User: The target is a phage head-tail adaptor from a marine sediment metagenome.

Target sequence: MGISTRFLNRDVEVKRLTYSGTPKKGVFGVVATFKGYLRPLTEVQASANGFQFGQGFSLLADESADIKESDEITIEGKKYKVQGVANHDRGGLQHKRAILSLPEKQ

Starting nanobody, numbered sequentially: QVQLVESGGGLVQAGGSLRLSCAASRSISSDEDIGWYRQAPGKQRELVADIWGDGSTYYADSVKGRFTIARDNAKNTAYLQMNSLKPEDTAVYYCNAARLGIGISTLWGQGTQVTVSS

The two are predicted to dock like this:
């Protein structure tokens, strides 16, 4: 079994609630775009994160990617929720890894 | 301390083969993915091959059909068999272990040099 190479280097759009202005107001909108490698979690990995198989994903992106927990992600028209972003280990790491979930049926 | 150690690099003529090994100092479990990355001078580190805990594999287009990734969880080791090597494959090759359970953790090796001469 293998994942299609069309999942590599995908355009990722990040939306987030931000506060700005005087007085401060919340605005939900695009804060970043970048390239990422999206792959589904295995059944074991999905279960370990509390997802049904097919509902969890890993996103690999450059260390400069602006992505945070609770962000809404769009990749090729599909929406995902960022469930967590890995802390970097030492040793010259040049990427971020995030766990994404599909939203409940919309 | 938990470590990944790459080995098997070296100098080889174009068209030749090398087999890289990535040995872990701890058990590698079925919830871990093992990846091989490479970095050529002046370039970004790129994913070359990835093998998941369930044995599923993925390859960069530039190496598909020439490289094969495998894992032996009983020996805590992953392998990258590199055939039909080209000068463009010259790089430092790193292995990475990613545990994708509750809390994400990763480990990187120190790298092994592969040089393919024309």
């Amino acid at each position: 079994m293998g994942i299609s190479t069309r999942f590599l280097n995908r355009d990722v759009e990040v939306k987030r609630l931000t506060y700005s202005g005087t007085p401060k107001k919340g605005v939900f909108g695009v804060v970043a775009t970048f390239k990422g490698y999206l792959r589904p979690l295995t059944e074991v990995q999905a279960s370990a994160n509390g997802f049904q198989f097919g509902q969890g994903f890993s996103l690999l992106a450059d260390e400069s990617a602006d992505i945070k927990e609770s962000d809404e992600i769009t990749i090729e028209g599909k929406k995902y929720k960022v469930q967590g972003v890995a802390n970097h280990d030492r040793g010259g790491l040049q990427h971020k890894r995030a766990i994404l979930s599909l939203p409940e049926k919309q | 301390q938990v470590q990944l150690v790459e080995s098997g690099g070296g100098l080889v003529q174009a068209g030749g083969s090398l087999r890289l090994s990535c040995a872990a100092s701890r058990s590698i479990s079925s919830d871990e993915d093992i990846g091989w990355y490479r970095q050529a001078p002046g370039k970004q580190r790129e994913l070359v091959a990835d093998i998941w805990g369930d044995g599923s594999t993925y390859y960069a287009d530039s190496v598909k059909g020439r490289f094969t990734i495998a894992r032996d969880n009983a020996k805590n080791t992953a392998y990258l068999q590199m055939n039909s090597l080209k000068p463009e494959d010259t790089a430092v090759y790193y292995c990475n272990a990613a545990r994708l359970g509750i809390g994400i953790s990763t480990l990187w090796g120190q790298g092994t040099q592969v040089t393919v001469s024309s």

Advisor: All structures and binding effects discussed here come from computational prediction, and none is measured.

User: What does the first trial, Tyr58→Phe/Ile104→Leu in the binder's CDR2 and CDR3, do?

Advisor: It is predicted to be harmful. Neither the start nor the variant has a reliable placement on the target, so contacts cannot explain why. The start remains the working design.

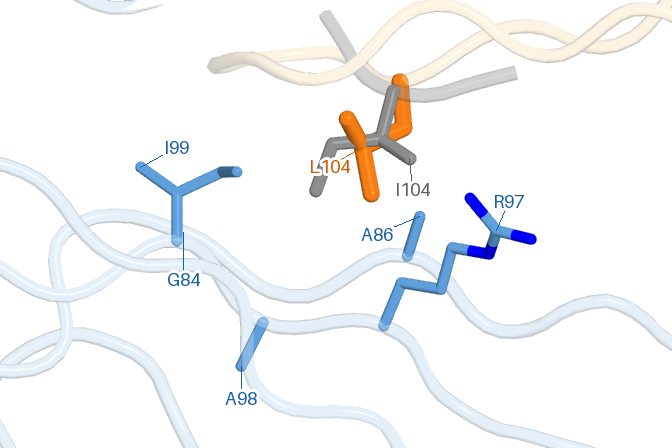
Ile104→Leu near target Ala86, Arg97 and Ile99, with the old side chain gray, the new one orange and target residues blue. Only one of the repeated predictions is pictured each time, with dashes for its possible hydrogen bonds; the description keeps to bonds found in a majority of the models.

User: What about Trp52→Arg/Asp54→Asn/Leu100→Trp, in the same loops?

Advisor: The predicted effect is positive, and this becomes the working design. A defined binding mode appears. Arg52 hydrogen-bonds to target Ser58 and the Pro40 backbone, and lies against Thr42 and, despite their shared charge, Arg39. Asn54 also meets target Thr42. Trp100 spreads over target Leu41, Gln45, Ser58 and Arg97, while its backbone bonds to Asn49. A long hydrogen-bond donor and a broad ring plausibly suit this partly polar surface, but no mutation can be credited alone.

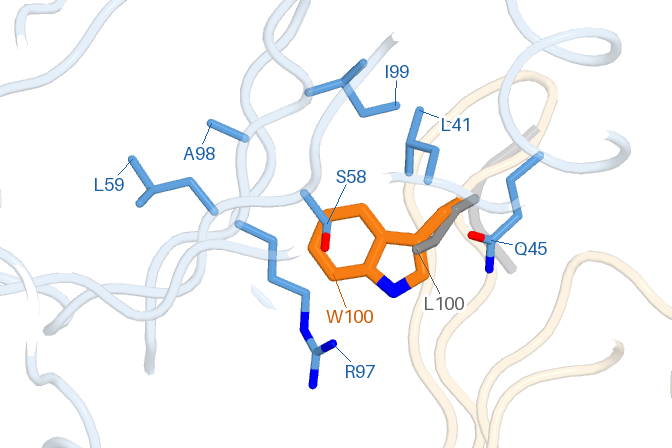
Leu100→Trp with target Leu41, Gln45, Ser58 and Arg97.

User: And Gly101→Lys, in CDR3?

Advisor: The modelled interface improves greatly, so Lys101 is kept. Like glycine, it only grazes target Ala48, Asn49 and Ile99, which does not explain the gain. Elsewhere, binder Tyr37 reaches target His95 and Arg97, and binder Tyr58 reaches Phe7, while framework contacts with target Ile3 and Ser4 disappear. Replacing a flexible glycine may steady the loop.

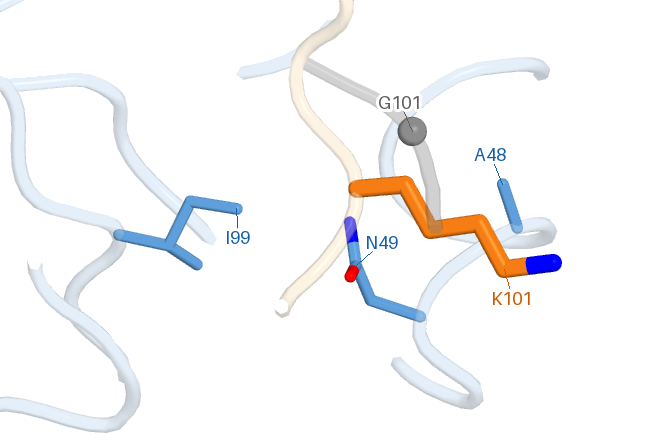
Gly101→Lys beside target Ala48, Asn49 and Ile99.

User: How does Tyr58→His fare in CDR2?

Advisor: Its predicted effect is negative, and it is dropped. The tyrosine rests against target Phe7 and Tyr37. Histidine stays on target Tyr37 and adds a hydrogen bond to it, but leaves Phe7. This aromatic patch may prefer a less polar partner.

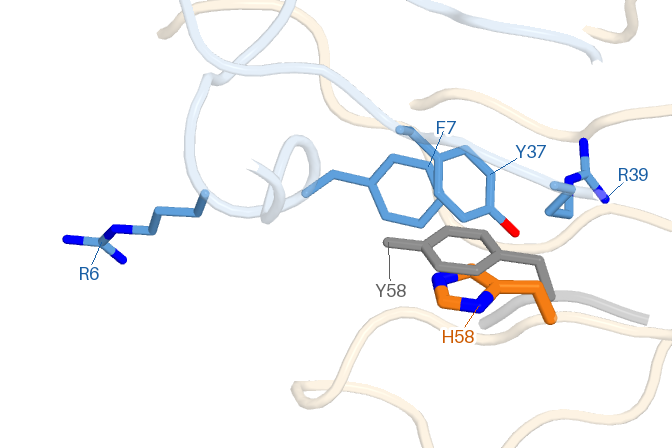
Tyr58→His with target Phe7, Tyr37 and Arg39.

User: What happens with Arg52→Asp/Ala98→Asp/Trp100→Tyr, across CDR2 and CDR3?

Advisor: The modelled interface deteriorates sharply, and the working design stands. No dependable pose remains. Aspartate might seem a match for target Arg39 or Arg97, but it probably cannot reproduce the reach and hydrogen bonds of Arg52. Binder Ala98 previously just brushed target Arg97, and tyrosine offers less surface than Trp100. Any of the three could be responsible.

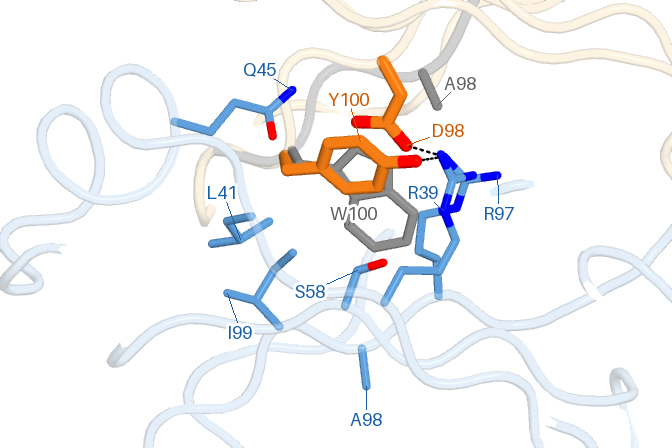
Trp100→Tyr/Ala98→Asp near target Gln45, Ser58, Arg97 and Ile99.

User: And Tyr58→Ile/Trp100→Leu/Thr106→Glu, also in those loops?

Advisor: This set is predicted to be harmful and is discarded. Ile58 retains target Phe7 and Tyr37 and adds Arg39. Glu106 trades threonine's hydrogen bond to target Asp89 for one to His95 and a salt bridge with Arg97. Leu100, however, loses target Ser58 and Ile99, so the smaller side chain may cost more than the new contacts return.

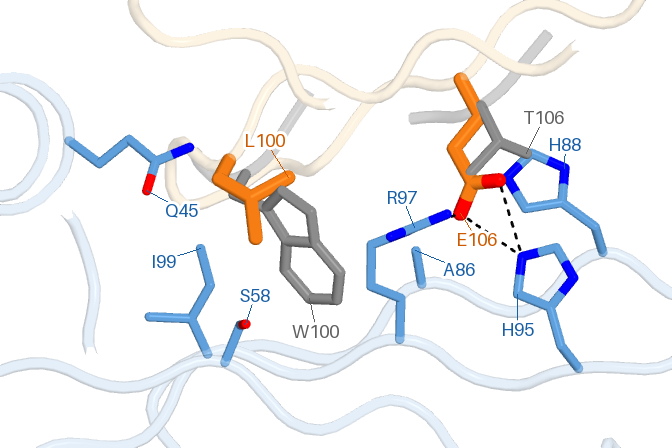
Trp100→Leu/Thr106→Glu with target Gln45, Ser58, His95, Arg97 and Ile99.

User: What does Asn54→Asp/Trp100→Phe/Thr106→Glu do there?

Advisor: The predicted effect is strongly negative, so nothing carries forward. Asp54 still touches target Thr42, and Glu106 again pairs with Arg97. Phe100 gains target Leu41 but loses Gln45, and binder Ile102 stops packing against target Asn49 and Ile99. A less well seated CDR3 could contribute, though the contacts hardly account for so large a decline.

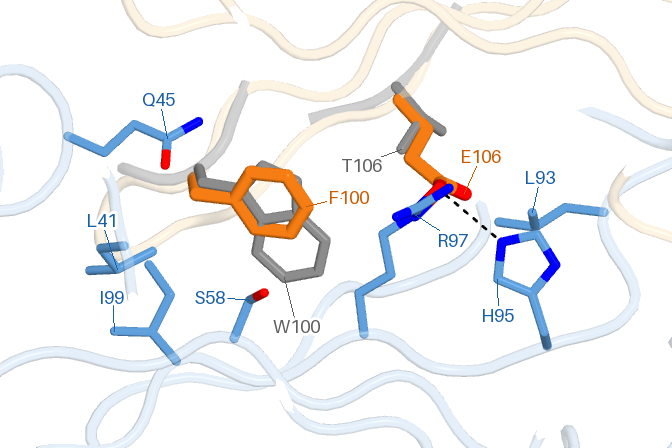
Trp100→Phe/Thr106→Glu with target Leu41, Gln45, His95 and Arg97.

User: Next is Asn96→Tyr/Trp100→Asp, both in CDR3.

Advisor: That is predicted to be very harmful and is rejected. The binder's placement becomes uncertain. Asn96 had hydrogen-bonded to target Arg97, where tyrosine may be too bulky, and a short, charged aspartate is unlikely to cover the surface beneath Trp100.

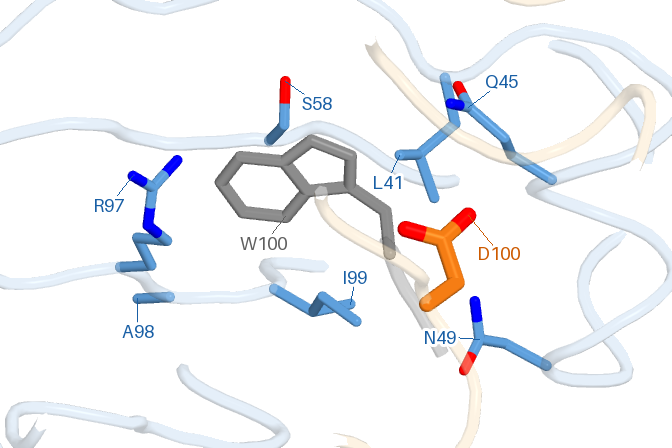
Trp100→Asp laid onto the earlier design's pose, with target Gln45, Ser58, Arg97 and Ile99.

User: How about Arg52→Trp/Asn96→His, in CDR2 and CDR3?

Advisor: Here the modelled interface deteriorates severely, and both mutations are dropped. There is no trustworthy pose to inspect. Tryptophan probably cannot match arginine's bonds to target Pro40 and Ser58, and histidine may not preserve asparagine's bond to target Arg97.

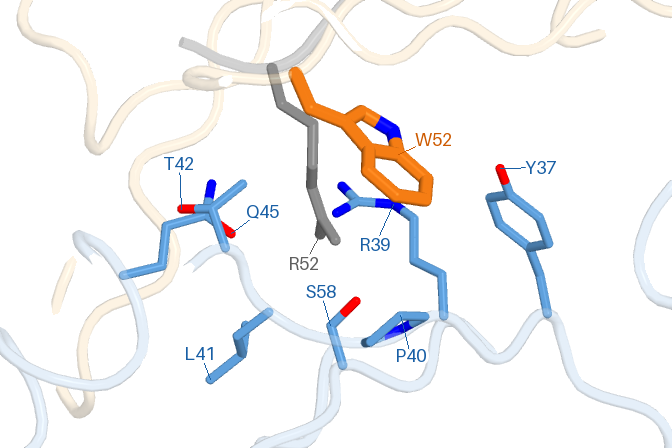
Arg52→Trp with target Arg39, Pro40, Thr42 and Ser58.

User: And Ser30→Asp/Arg52→Asn, in CDR1 and CDR2?

Advisor: The pair has a large negative predicted effect, leaving the working design unchanged. Asp30 sits closer against target Val44 than serine did, but Asn52 keeps only Thr42, losing Arg39 and the bonds to Pro40 and Ser58. Binder Tyr37 also lets go of target His95 and Arg97. Arginine's hydrogen bonds seem to outweigh its repulsion from target Arg39, although Asp30 may share the blame.

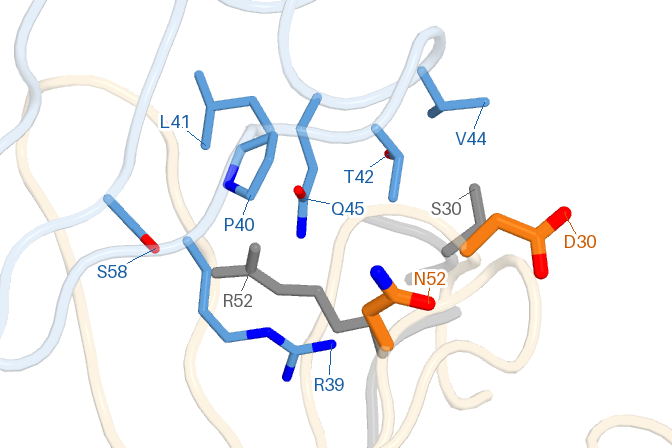
Arg52→Asn/Ser30→Asp with target Arg39, Pro40, Thr42, Val44 and Ser58.

User: What does Ile102→Thr do in CDR3?

Advisor: On its own it is predicted to be highly harmful, so isoleucine stays. Ile102 nestles against target Asn49, Gln83 and Ile99, with a backbone hydrogen bond to Asn49. With threonine the model finds no convincing pose. Both are branched, so the loss of nonpolar bulk is the likely cause.

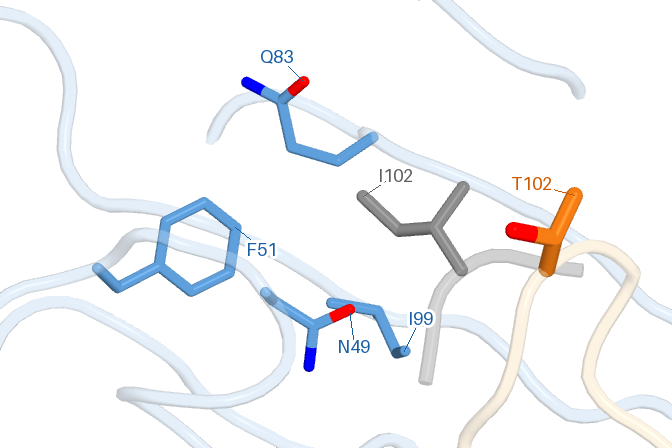
Ile102→Thr laid onto the earlier design's pose, with target Asn49, Gln83 and Ile99.

User: And Lys101→Thr/Thr106→Glu, in the same loop?

Advisor: The modelled interface deteriorates, and the pair is set aside. Thr101 makes the same glancing contacts as lysine. Glu106 again exchanges target Asp89 for His95 and the Arg97 salt bridge. Meanwhile, binder Ile102 loses its packing on target Asn49 and Ile99, and binder Tyr58 leaves Phe7. No variant carrying this salt bridge has come out ahead, though it never appears alone.

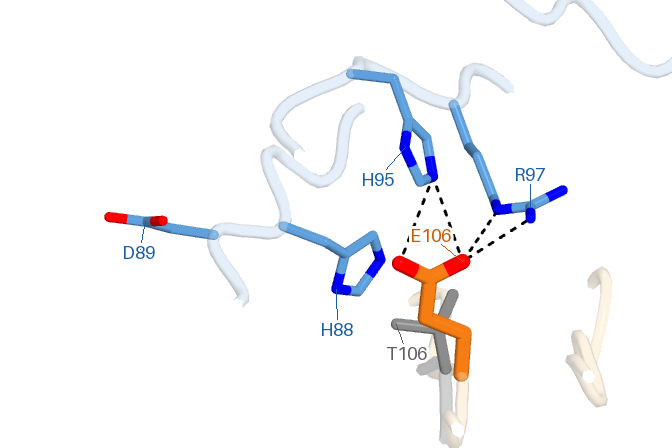
Thr106→Glu with target Asp89, His95 and Arg97.

User: What is the result of Asp50→Leu/Ser56→Tyr in CDR2?

Advisor: The predicted effect is heavily negative, and neither is adopted. The binding mode is no longer well defined. Asp50 had formed a salt bridge with target Arg39, which leucine cannot do. Ser56 only skimmed that arginine, and a tyrosine might crowd it.

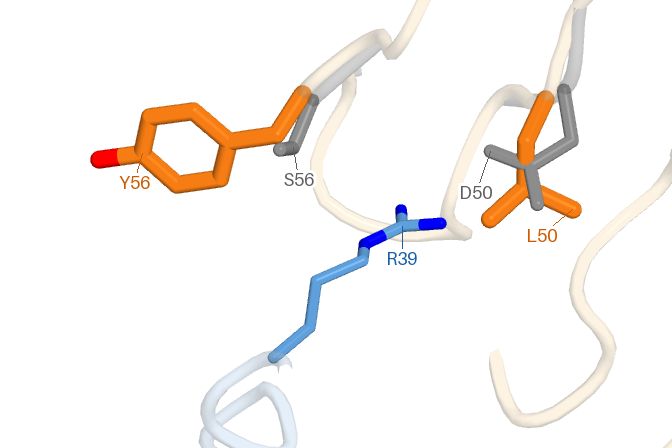
Ser56→Tyr/Asp50→Leu laid onto the earlier design's pose, with target Arg39.

User: How does Thr106→His fare in CDR3?

Advisor: It is predicted to be harmful, so threonine is retained. Histidine still leans on target Arg97 but loses the hydrogen bond to Asp89, even as binder Trp100 gains target Leu41 and Leu60. A small hydroxyl side chain may fit this polar spot better.

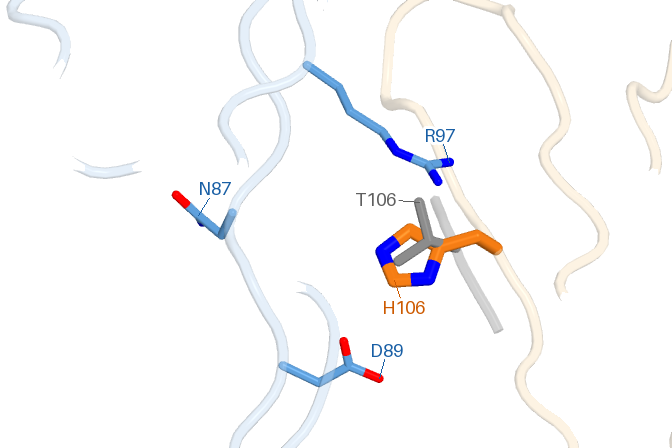
Thr106→His with target Asn87, Asp89 and Arg97.

User: And Asp33→His, in CDR1?

Advisor: The modelled interface deteriorates drastically, and Asp33 stays. Its hydrogen bond to target Gln45 gives way to an uncertain pose. Target Arg39 is also nearby, so both the compact shape and the negative charge may matter.

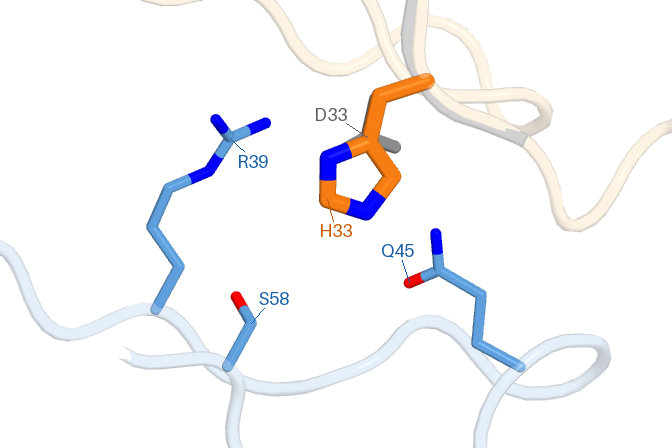
Asp33→His laid onto the earlier design's pose, with target Arg39, Gln45 and Ser58.

User: What about Asp31→Leu/Tyr58→Ile, in CDR1 and CDR2?

Advisor: This pair is predicted to be helpful and enters the working design. Leu31 keeps aspartate's packing and backbone bond with target Gln45 and extends onto Val44 and Ala48, a nonpolar helix face that should suit leucine. Ile58 stays on target Tyr37 and exchanges Phe7 for Arg39. The framework gains contacts with target Ile3 and Ser4, although hydrogen bonds from binder Tyr37 to target Arg97 and from Thr106 to target Asp89 are lost. Neither mutation's contribution is isolated.

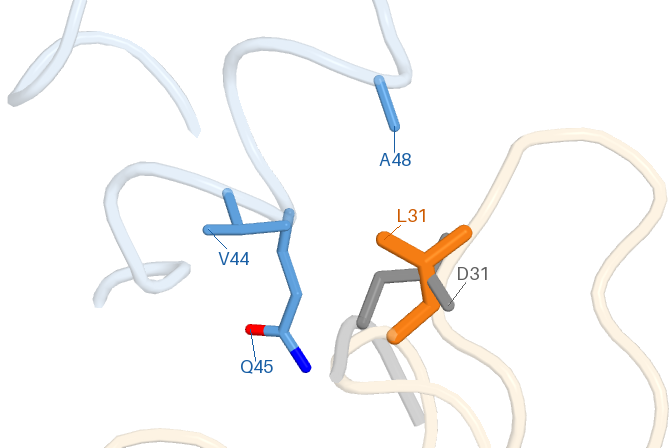
Asp31→Leu with target Val44, Gln45 and Ala48.

User: Which design is best overall?

Advisor: The one carrying Asp31→Leu/Trp52→Arg/Asp54→Asn/Tyr58→Ile/Leu100→Trp/Gly101→Lys. It is predicted to be far better than the start, and its interface is modelled with confidence.

Final sequence: QVQLVESGGGLVQAGGSLRLSCAASRSISSLEDIGWYRQAPGKQRELVADIRGNGSTIYADSVKGRFTIARDNAKNTAYLQMNSLKPEDTAVYYCNAARWKIGISTLWGQGTQVTVSS

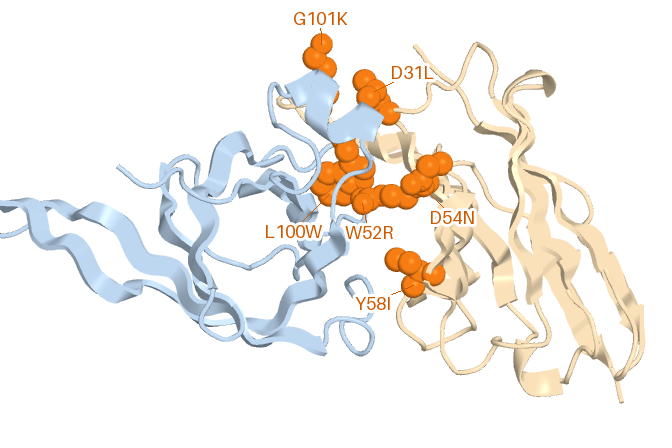
The final complex, with the target pale blue, the binder pale orange and side chains that differ from the start as orange spheres.

User: What does this target want from a binder?

Advisor: The predictions favor a charged and polar network around target Arg39. In the final model, binder Asp33 and Asp50 both form salt bridges with it, perhaps making room for the positive charge of Arg52, which bonds to target Pro40 and Ser58. Small polar residues suit binder positions 96 and 106 beside target Arg97.

They also favor broad nonpolar coverage from CDR3: Trp100 across target Gln45, Ser58, Leu60, Arg97 and Ile99, Ile102 against Asn49, Gln83 and Ile99, and Ile104 along the strands bearing Val85 and Ile99. Lysine is preferred to glycine at binder position 101, despite little direct contact. Binder Leu31 covers the target helix and Ile58 meets target Tyr37, while the framework holds the target's N-terminal loop and the region from Leu93 to His95.

The predictions argue against threonine at binder position 102 and histidine at 33, 58 or 106, each tested alone. Replacing Asp50, Arg52, Asn96 or Trp100 also looks unfavorable, though that evidence comes from combined mutations. An added salt bridge to target Arg97 is not enough by itself to signal a better design.